# Mutating a minibinder against a ricin B lectin domain-containing protein

The target is a ricin B lectin domain-containing protein from Pseudomonadota, and the sequence used here may be just one domain of it.

Target sequence: MGQYVIEFKQNPDFVLGVDDQKEGAKVVLREKDSTVYRHALWDLNSDSGAITLNSSAGNLAIGSDRLDPQAQLSLKVYNPTDEKQRWELLKKPGFILSNGDNRLCIDNDARGTSTGNRIWLFQFNGSPAQQWNFVSLSNRLMSTFQEAAE

Starting minibinder, 74 residues: MYTEDELADAFLEILMNNKITASELRAMTSSEFDELIAKSKNFSESARRFLRRLYQFAKKSSKFYKFLKMVLDD

Predicted starting complex, target first:
């Protein structure tokens, strides 16, 4: 039940994903219907605040090299003591705040709607560029099944 | 005592843990699917019926099959 696709709220045809399942791979926007789930399925660790790539079995987490605006997000080797890999999801629902600095959040650069659009840390401003929906995999299965079953 | 959402989770977990691709699922006979479910957990008869419906839709619905390919295939 902790497996999620992270949709861009303003345009749910796009999700957070990676081009590669390796340390250093950039977190970018990807088109939902043309992306395999091993590049776009995330596990939430509520104890550590980590968001890990499901296909990495907890080994690769979304993080940054620094806690500053415009820092690129990428896959990091999971380190539960590194505040640059910890995210706060409850303080402002719909936003993914940096736990290390709640004034920063995950942001879709210029609200772009293309595969590869830059995903980075940015100053929290509440705009649509910073709003995300976590959609569980089972909910997607059930809605697809219900549409197919009529 | 499973909800449909919990059964959906179980369906995906069973397939993913056994590394079954969408095409392999579609190629299974009903007996093979029933055996896979039986070895995984003790489900009630109503739960098994629901899981069998998911399996049947993987064989019959191109939309549901496409979803499963995105989840299960490499």
């Amino acid at each position: 039940m902790g497996q999620y696709v992270i949709e861009f709220k303003q345009n749910p045809d796009f999700v957070l994903g990676v081009d590669d399942q390796k340390e250093g791979a950039k977190v970018v926007l990807r088109e939902k219907d043309s992306t395999v789930y091993r590049h776009a399925l995330w596990d939430l660790n509520s104890d550590s605040g980590a968001i890990t790539l499901n296909s990495s079995a907890g080994n690769l987490a979304i993080g940054s090299d620094r806690l500053d605006p415009q820092a690129q997000l990428s896959l990091k080797v999971y380190n539960p003591t590194d505040e640059k890999q910890r995210w706060e999801l409850l303080k402002k629902p719909g936003f993914i705040l940096s736990n290390g600095d709640n004034r920063l959040c995950i942001d879709n650069d210029a609200r772009g709607t293309s595969t590869g659009n830059r995903i980075w840390l940015f100053q929290f401003n509440g705009s649509p560029a910073q709003q995300w929906n976590f959609v569980s995999l089972s909910n997607r299965l059930m809605s697809t099944f219900q549409e197919a079953a009529e | 005592m499973y909800t449909e959402d919990e059964l959906a989770d179980a369906f995906l977990e069973i397939l993913m843990n056994n590394k079954i691709t969408a095409s392999e699922l579609r190629a299974m006979t009903s007996s093979e699917f029933d055996e896979l479910i039986a070895k995984s957990k003790n489900f009630s008869e109503s739960a098994r019926r629901f899981l069998r419906r998911l399996y049947q839709f993987a064989k019959k619905s191109s939309k549901f099959y496409k979803f499963l390919k995105m989840v299960l295939d490499d």

The site combines a helix near the target's C-terminus, from L137 to A149, with a loop and helical stretch from K32 to R38. Binder helices 1 and 4 lie against the target's C-terminal helix and its hydrophobic L137, L141, M142 and F145. Binder helix 5 touches that helix too and extends to the region around target Y37.

All structures are computed rather than measured, and each change in binding reflects how a structure prediction model rates the variant's interface. Every trial mutates the incumbent, the best design so far, and is compared with it. Mutations always refer to the binder.

## Trial 1: M70Y

Binder M70, in helix 5, rests against target D33 and Y37 and shares a backbone hydrogen bond with the latter. With tyrosine here, predicted binding is weaker, so the starting design stays. The variant cannot be placed reliably on the target, leaving no contacts to interpret, though a rigid ring may be too bulky for this spot.

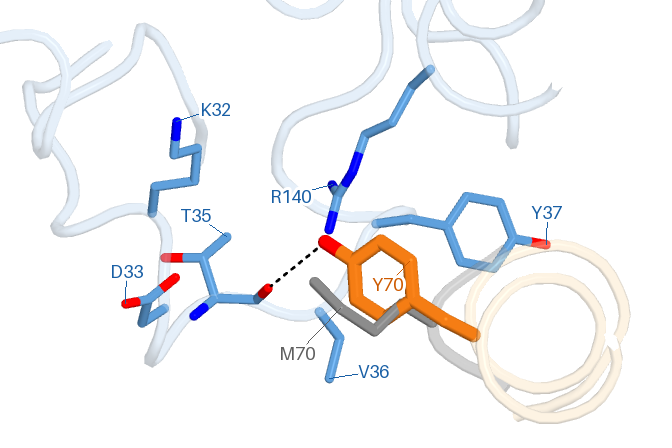
M70Y beside target D33, V36 and Y37, with the old side chain in gray, the new one in orange and target residues in blue. Each close-up shows one of several predicted models, with close polar atoms joined by dashes; only those that persist from model to model count as bonds in the text.

## Trial 2: D5N+L54F

Binder D5, in helix 1, only grazes target S138, N139 and M142, while L54, in helix 4, sits on target L141 and F145. Predicted binding is stronger, and both mutations enter the incumbent.

N5 hydrogen-bonds to target N139. F54 keeps the leucine's partners and adds target M142, although binder F50 loses contact with target F145. The ring plausibly covers this hydrophobic face more fully, but either mutation could be responsible for the gain.

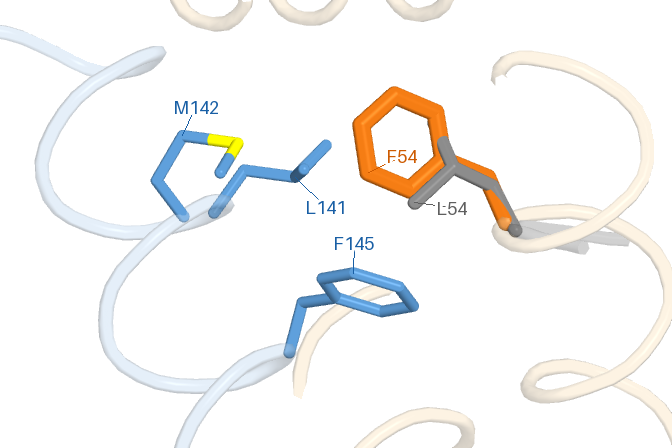
L54F with target L141, M142 and F145.

## Trial 3: M70L

Leucine replaces the methionine lying against target D33 and Y37. The result is much stronger predicted binding, and M70L is carried forward.

L70 retains those contacts and the backbone hydrogen bond while also reaching target S34 and V36. Nearby, binder F67 now meets target Y37. A compact, branched side chain probably fits the loop more snugly than methionine or tyrosine, and has less flexibility to lose than methionine.

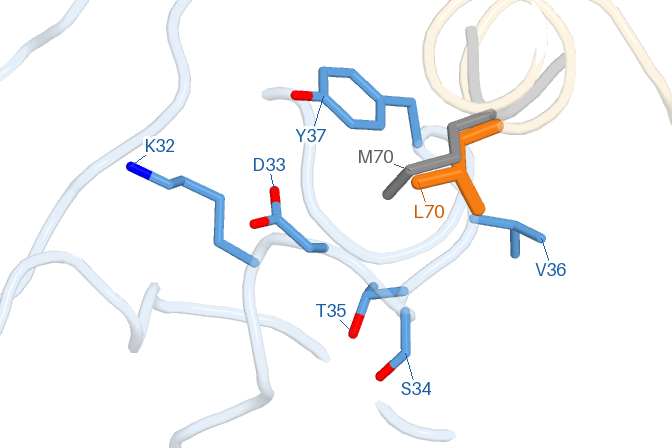
M70L with the target stretch from K32 to Y37.

## Trial 4: E4D

Binder E4, in helix 1, touches target M142, and aspartate shortens it by one carbon. Predicted binding is essentially unchanged, and the incumbent keeps E4. D4 still reaches M142, suggesting that the extra length matters little. A salt bridge appears between binder D74 and target R38 without evident benefit.

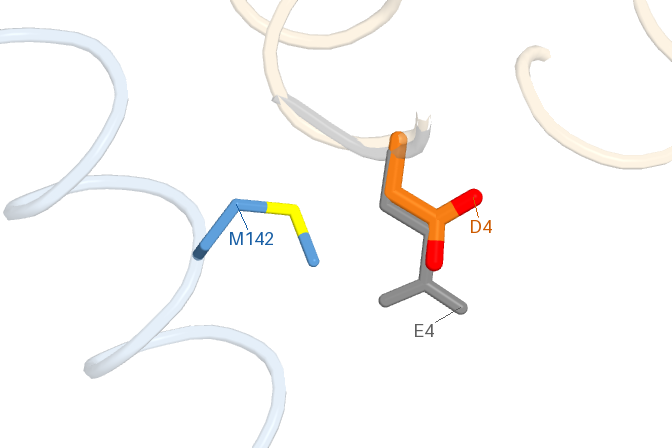
E4D next to target M142.

## Trial 5: F64I

The ring of binder F64, in helix 5, lies across target L141, T144 and F145. Isoleucine makes predicted binding far weaker and is discarded.

I64 holds on to T144 and F145 but loses L141. Among other shifts, binder F67 leaves target T144 and picks up L137. The smaller side chain seems unable to span the surface that the ring covers.

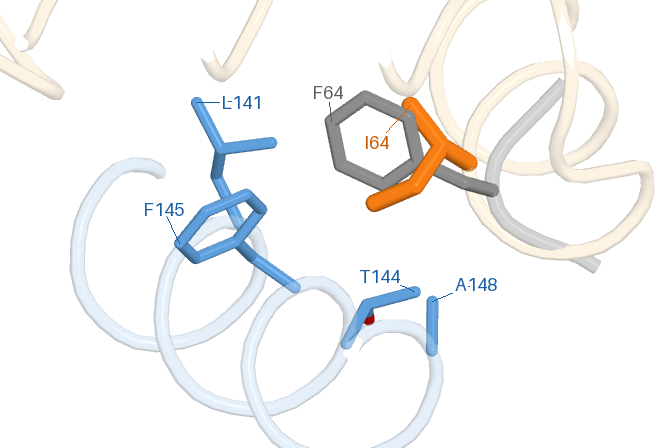
F64I among target L141, T144, F145 and A148.

## Trial 6: E4D+F50L

E4D, beside target M142, is now paired with a mutation of binder F50, a helix 4 residue that only brushes the same methionine. Predicted binding stays about level, so neither is kept. L50 reaches target F145, binder A8 gains target L141, and binder L70 gains target T35. Extra contacts evidently need not add up to a better interface.

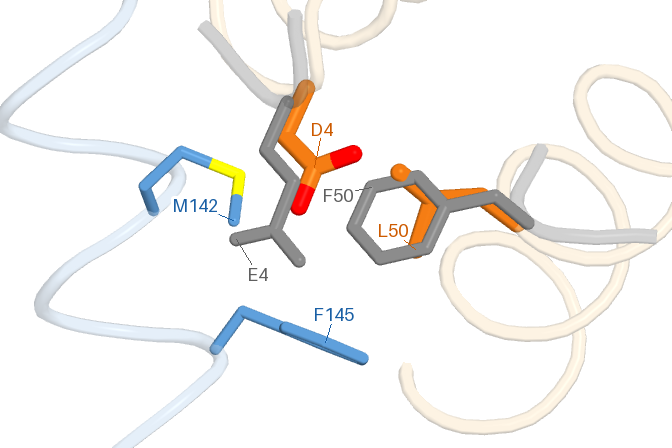
E4D+F50L with target M142 and F145.

## Trial 7: A8H+L12I

In binder helix 1, A8 sits against target S138 and M142, and L12 against target L137 and L141. This pair is rejected, with much weaker predicted binding. No dependable arrangement of the complex emerges. Histidine may crowd a space suited to alanine, though the different branching of isoleucine could also contribute.

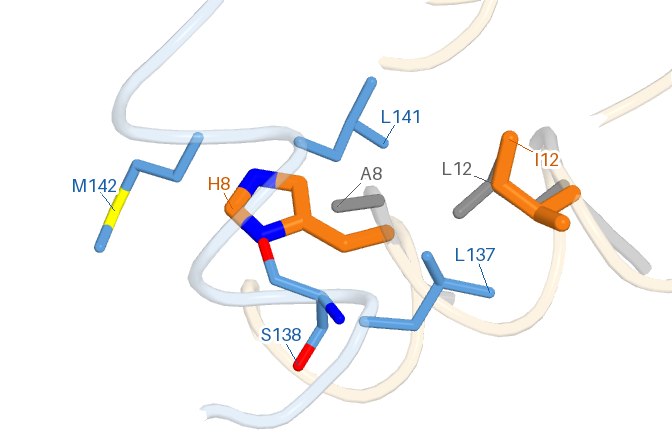
A8H+L12I facing target L137, S138, L141 and M142.

## Trial 8: F50L

Binder F50, with its glancing contact to target M142, now becomes leucine alone. There is no appreciable change in predicted binding, and the incumbent stands. Again L50 meets target F145 and binder A8 meets target L141. Position 50 appears peripheral enough to accept either hydrophobic residue.

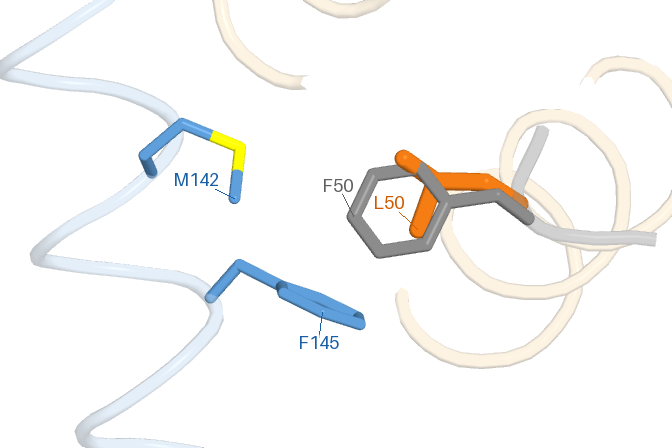
F50L near target M142 and F145.

## Trial 9: L70Q+V71W

Binder L70 nestles against target D33, S34, V36 and Y37, and its neighbour V71 touches target Y37 and L137. Predicted binding becomes far weaker, and the pair is dropped.

Q70 merely skims target K32 and D33, the backbone hydrogen bond is gone, and binder F67 loses target Y37. W71 keeps the valine's partners and adds target V5, while binder M16 reaches target L41. The large indole may lever helix 5 away from the loop, but its effect cannot be separated from the loss of leucine.

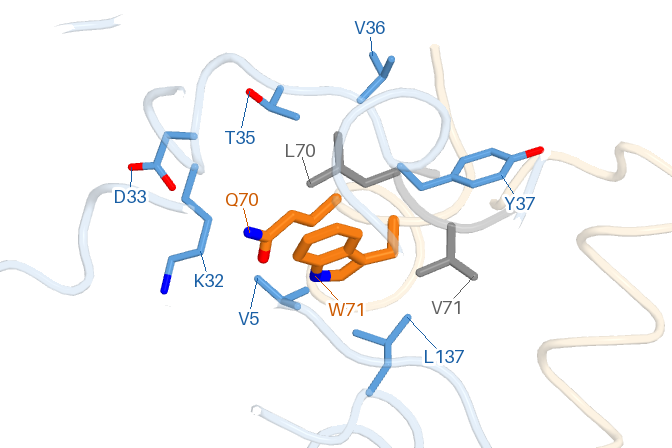
L70Q+V71W with target V5, K32, D33, Y37 and L137.

## Trial 10: L12W+F54R

Binder L12 contacts target L137 and L141, while binder F54 covers target L141, M142 and F145. Tryptophan and arginine together give much weaker predicted binding and are not retained. The modelled placement is too uncertain to read. Burying a charge on a hydrophobic face is a likely cost, as is crowding by tryptophan.

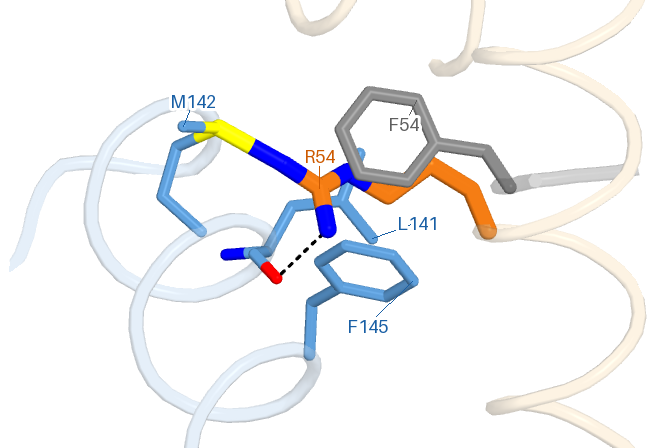
F54R with target L141, M142 and F145.

## Trial 11: F57I+L70A

Binder F57, in helix 4, lies over target F145, A148 and A149, and binder L70 lines the target loop leading to Y37. With both made smaller, predicted binding is far weaker, and the incumbent remains.

I57 loses target A148, A70 touches only target Y37, and binder F67 no longer reaches that tyrosine. Thinner packing at either end of the site, or both, probably accounts for the decline.

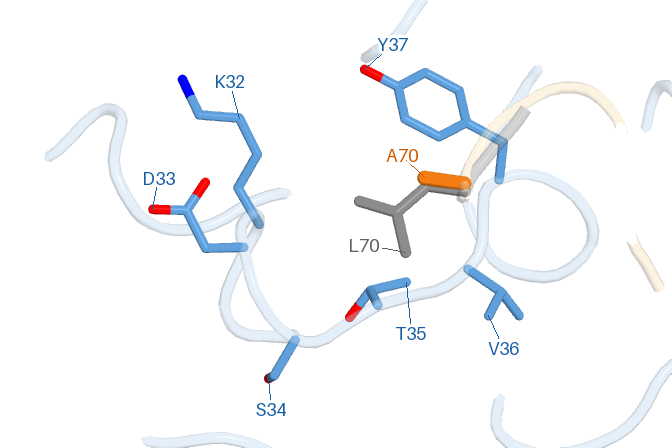
L70A alongside target K32 through Y37.

## Trial 12: L12F

Phenylalanine takes the place of the leucine on target L137 and L141. Predicted binding is about the same, so L12 stays. F12 touches the same target residues, which suggests room for a somewhat larger hydrophobic group but no reward for it.

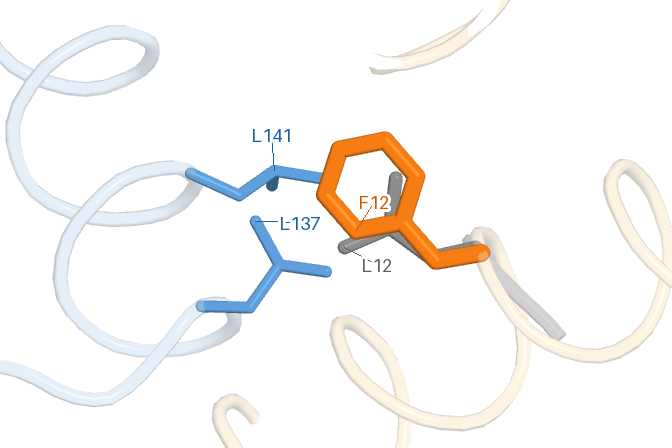
L12F with target L137 and L141.

## Trial 13: F67I+V71F

Both positions bridge the two parts of the site: binder F67 contacts target Y37, R140, L141 and T144, and binder V71 contacts target Y37 and L137. Far weaker predicted binding rules out the pair. The variant has no trustworthy bound position. One possibility is that isoleucine leaves a gap while phenylalanine overfills the space a helical turn away.

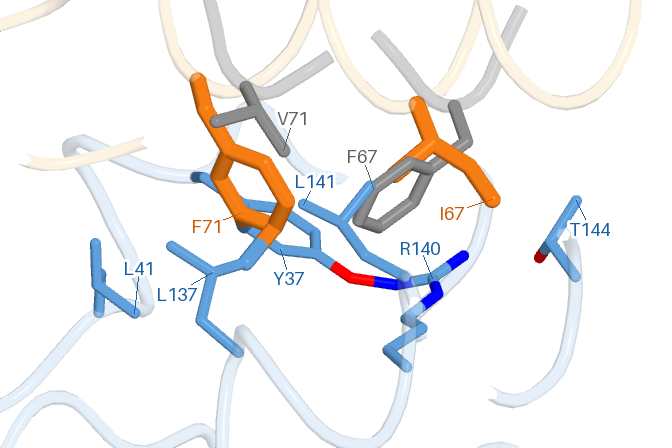
F67I+V71F amid target Y37, L41, L137, R140, L141 and T144.

## Trial 14: E4P+F54Q

Binder E4 leans on target M142, and binder F54 on target L141, M142 and F145. The variant is set aside because its predicted binding is much weaker.

P4 still touches M142, but Q54 keeps only F145. New contacts from binder A8 to target L141 and binder F50 to target F145 do not compensate. A polar amide is probably a poor substitute for the ring, although proline may also disturb helix 1.

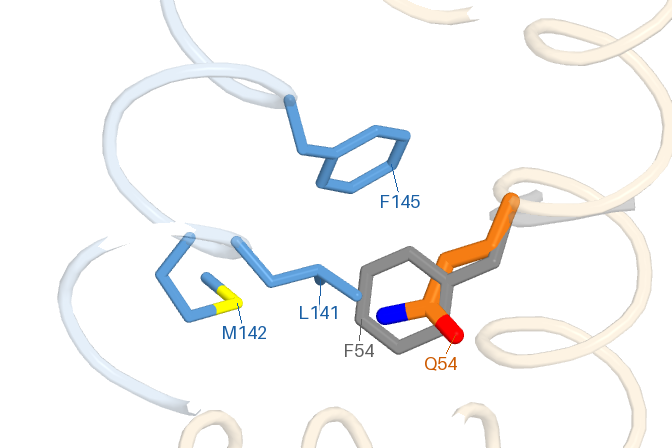
F54Q with target L141, M142 and F145.

## Trial 15: A8G+L70Q

Glycine removes the methyl group that binder A8 sets against target S138 and M142, and glutamine replaces L70 on target D33, S34, V36 and Y37. Predicted binding comes out far weaker, and neither mutation is adopted.

Q70 hydrogen-bonds to the backbone of target K32, D33 and T35 and preserves the backbone bond to Y37. G8 makes only faint contact with target L141, which binder F11 loses. The new hydrogen bonds may not repay the cost of stripping water from glutamine, and glycine may loosen helix 1.

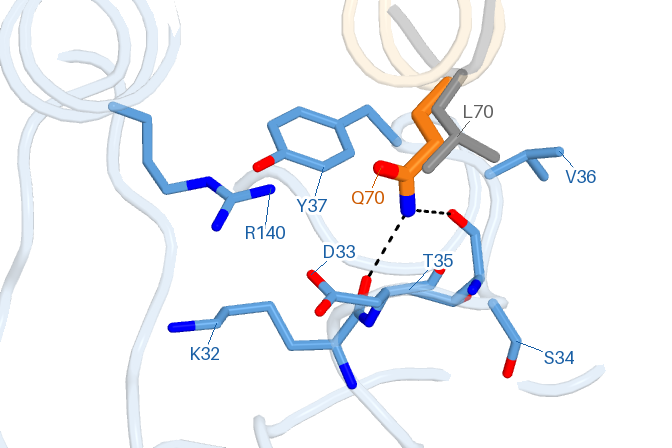
L70Q with target K32 through Y37 and R140.

## Trial 16: F64L

Binder F64, on target L141, T144 and F145, becomes leucine. Predicted binding is weaker, and the phenylalanine stays.

L64 touches only T144. Like isoleucine, it loses L141, supporting the idea that this position needs the ring's breadth. The contacts do not explain why leucine costs less than isoleucine.

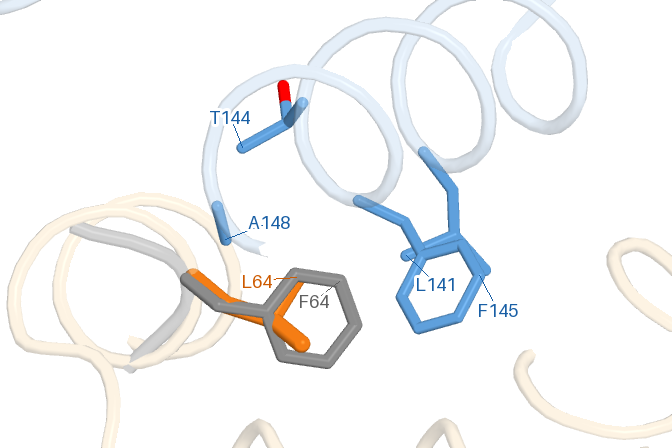
F64L among target L141, T144, F145 and A148.

## The resulting design: D5N+L54F+M70L

The best design overall carries the mutations from trials 2 and 3. Its predicted binding is much stronger than that of the starting design, and its interface is modelled with confidence.

Final sequence: MYTENELADAFLEILMNNKITASELRAMTSSEFDELIAKSKNFSESARRFLRRFYQFAKKSSKFYKFLKLVLDD

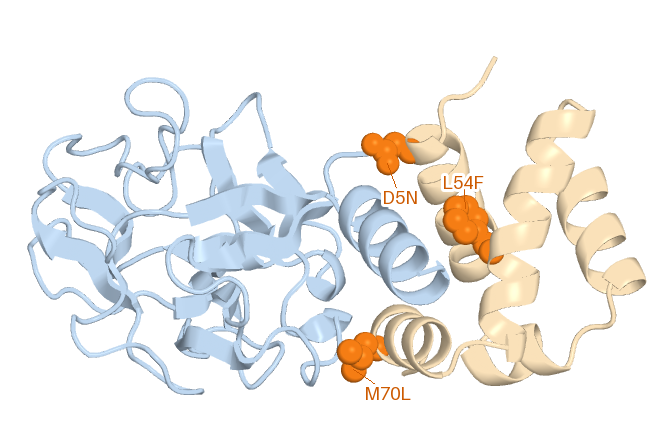
The whole final complex, with the target in pale blue, the binder in pale orange and the side chains from D5N+L54F+M70L as orange spheres.

## What this target wants from a binder

The predictions favor broad hydrophobic coverage of the target helix around L141 and F145, supplied by binder F54, F57, F64 and F67. The case for an aromatic ring is clearest at 64, since the others change only in pairs. At the target loop, they favor leucine at binder position 70 over methionine or tyrosine, with its backbone hydrogen bond to target Y37 intact and a modest valine at 71.

In binder helix 1, the favored pattern is a small alanine at 8, leucine or phenylalanine at 12, and possibly asparagine at 5 to pair with target N139. Binder positions 4 and 50 tolerate conservative changes.

The predictions argue against shrinking the central rings and, on the evidence of paired mutations, against polar residues at 54 or 70, alanine at 70, glycine or histidine at 8, and large aromatics at 71. Additional contacts alone are no sign of stronger predicted binding.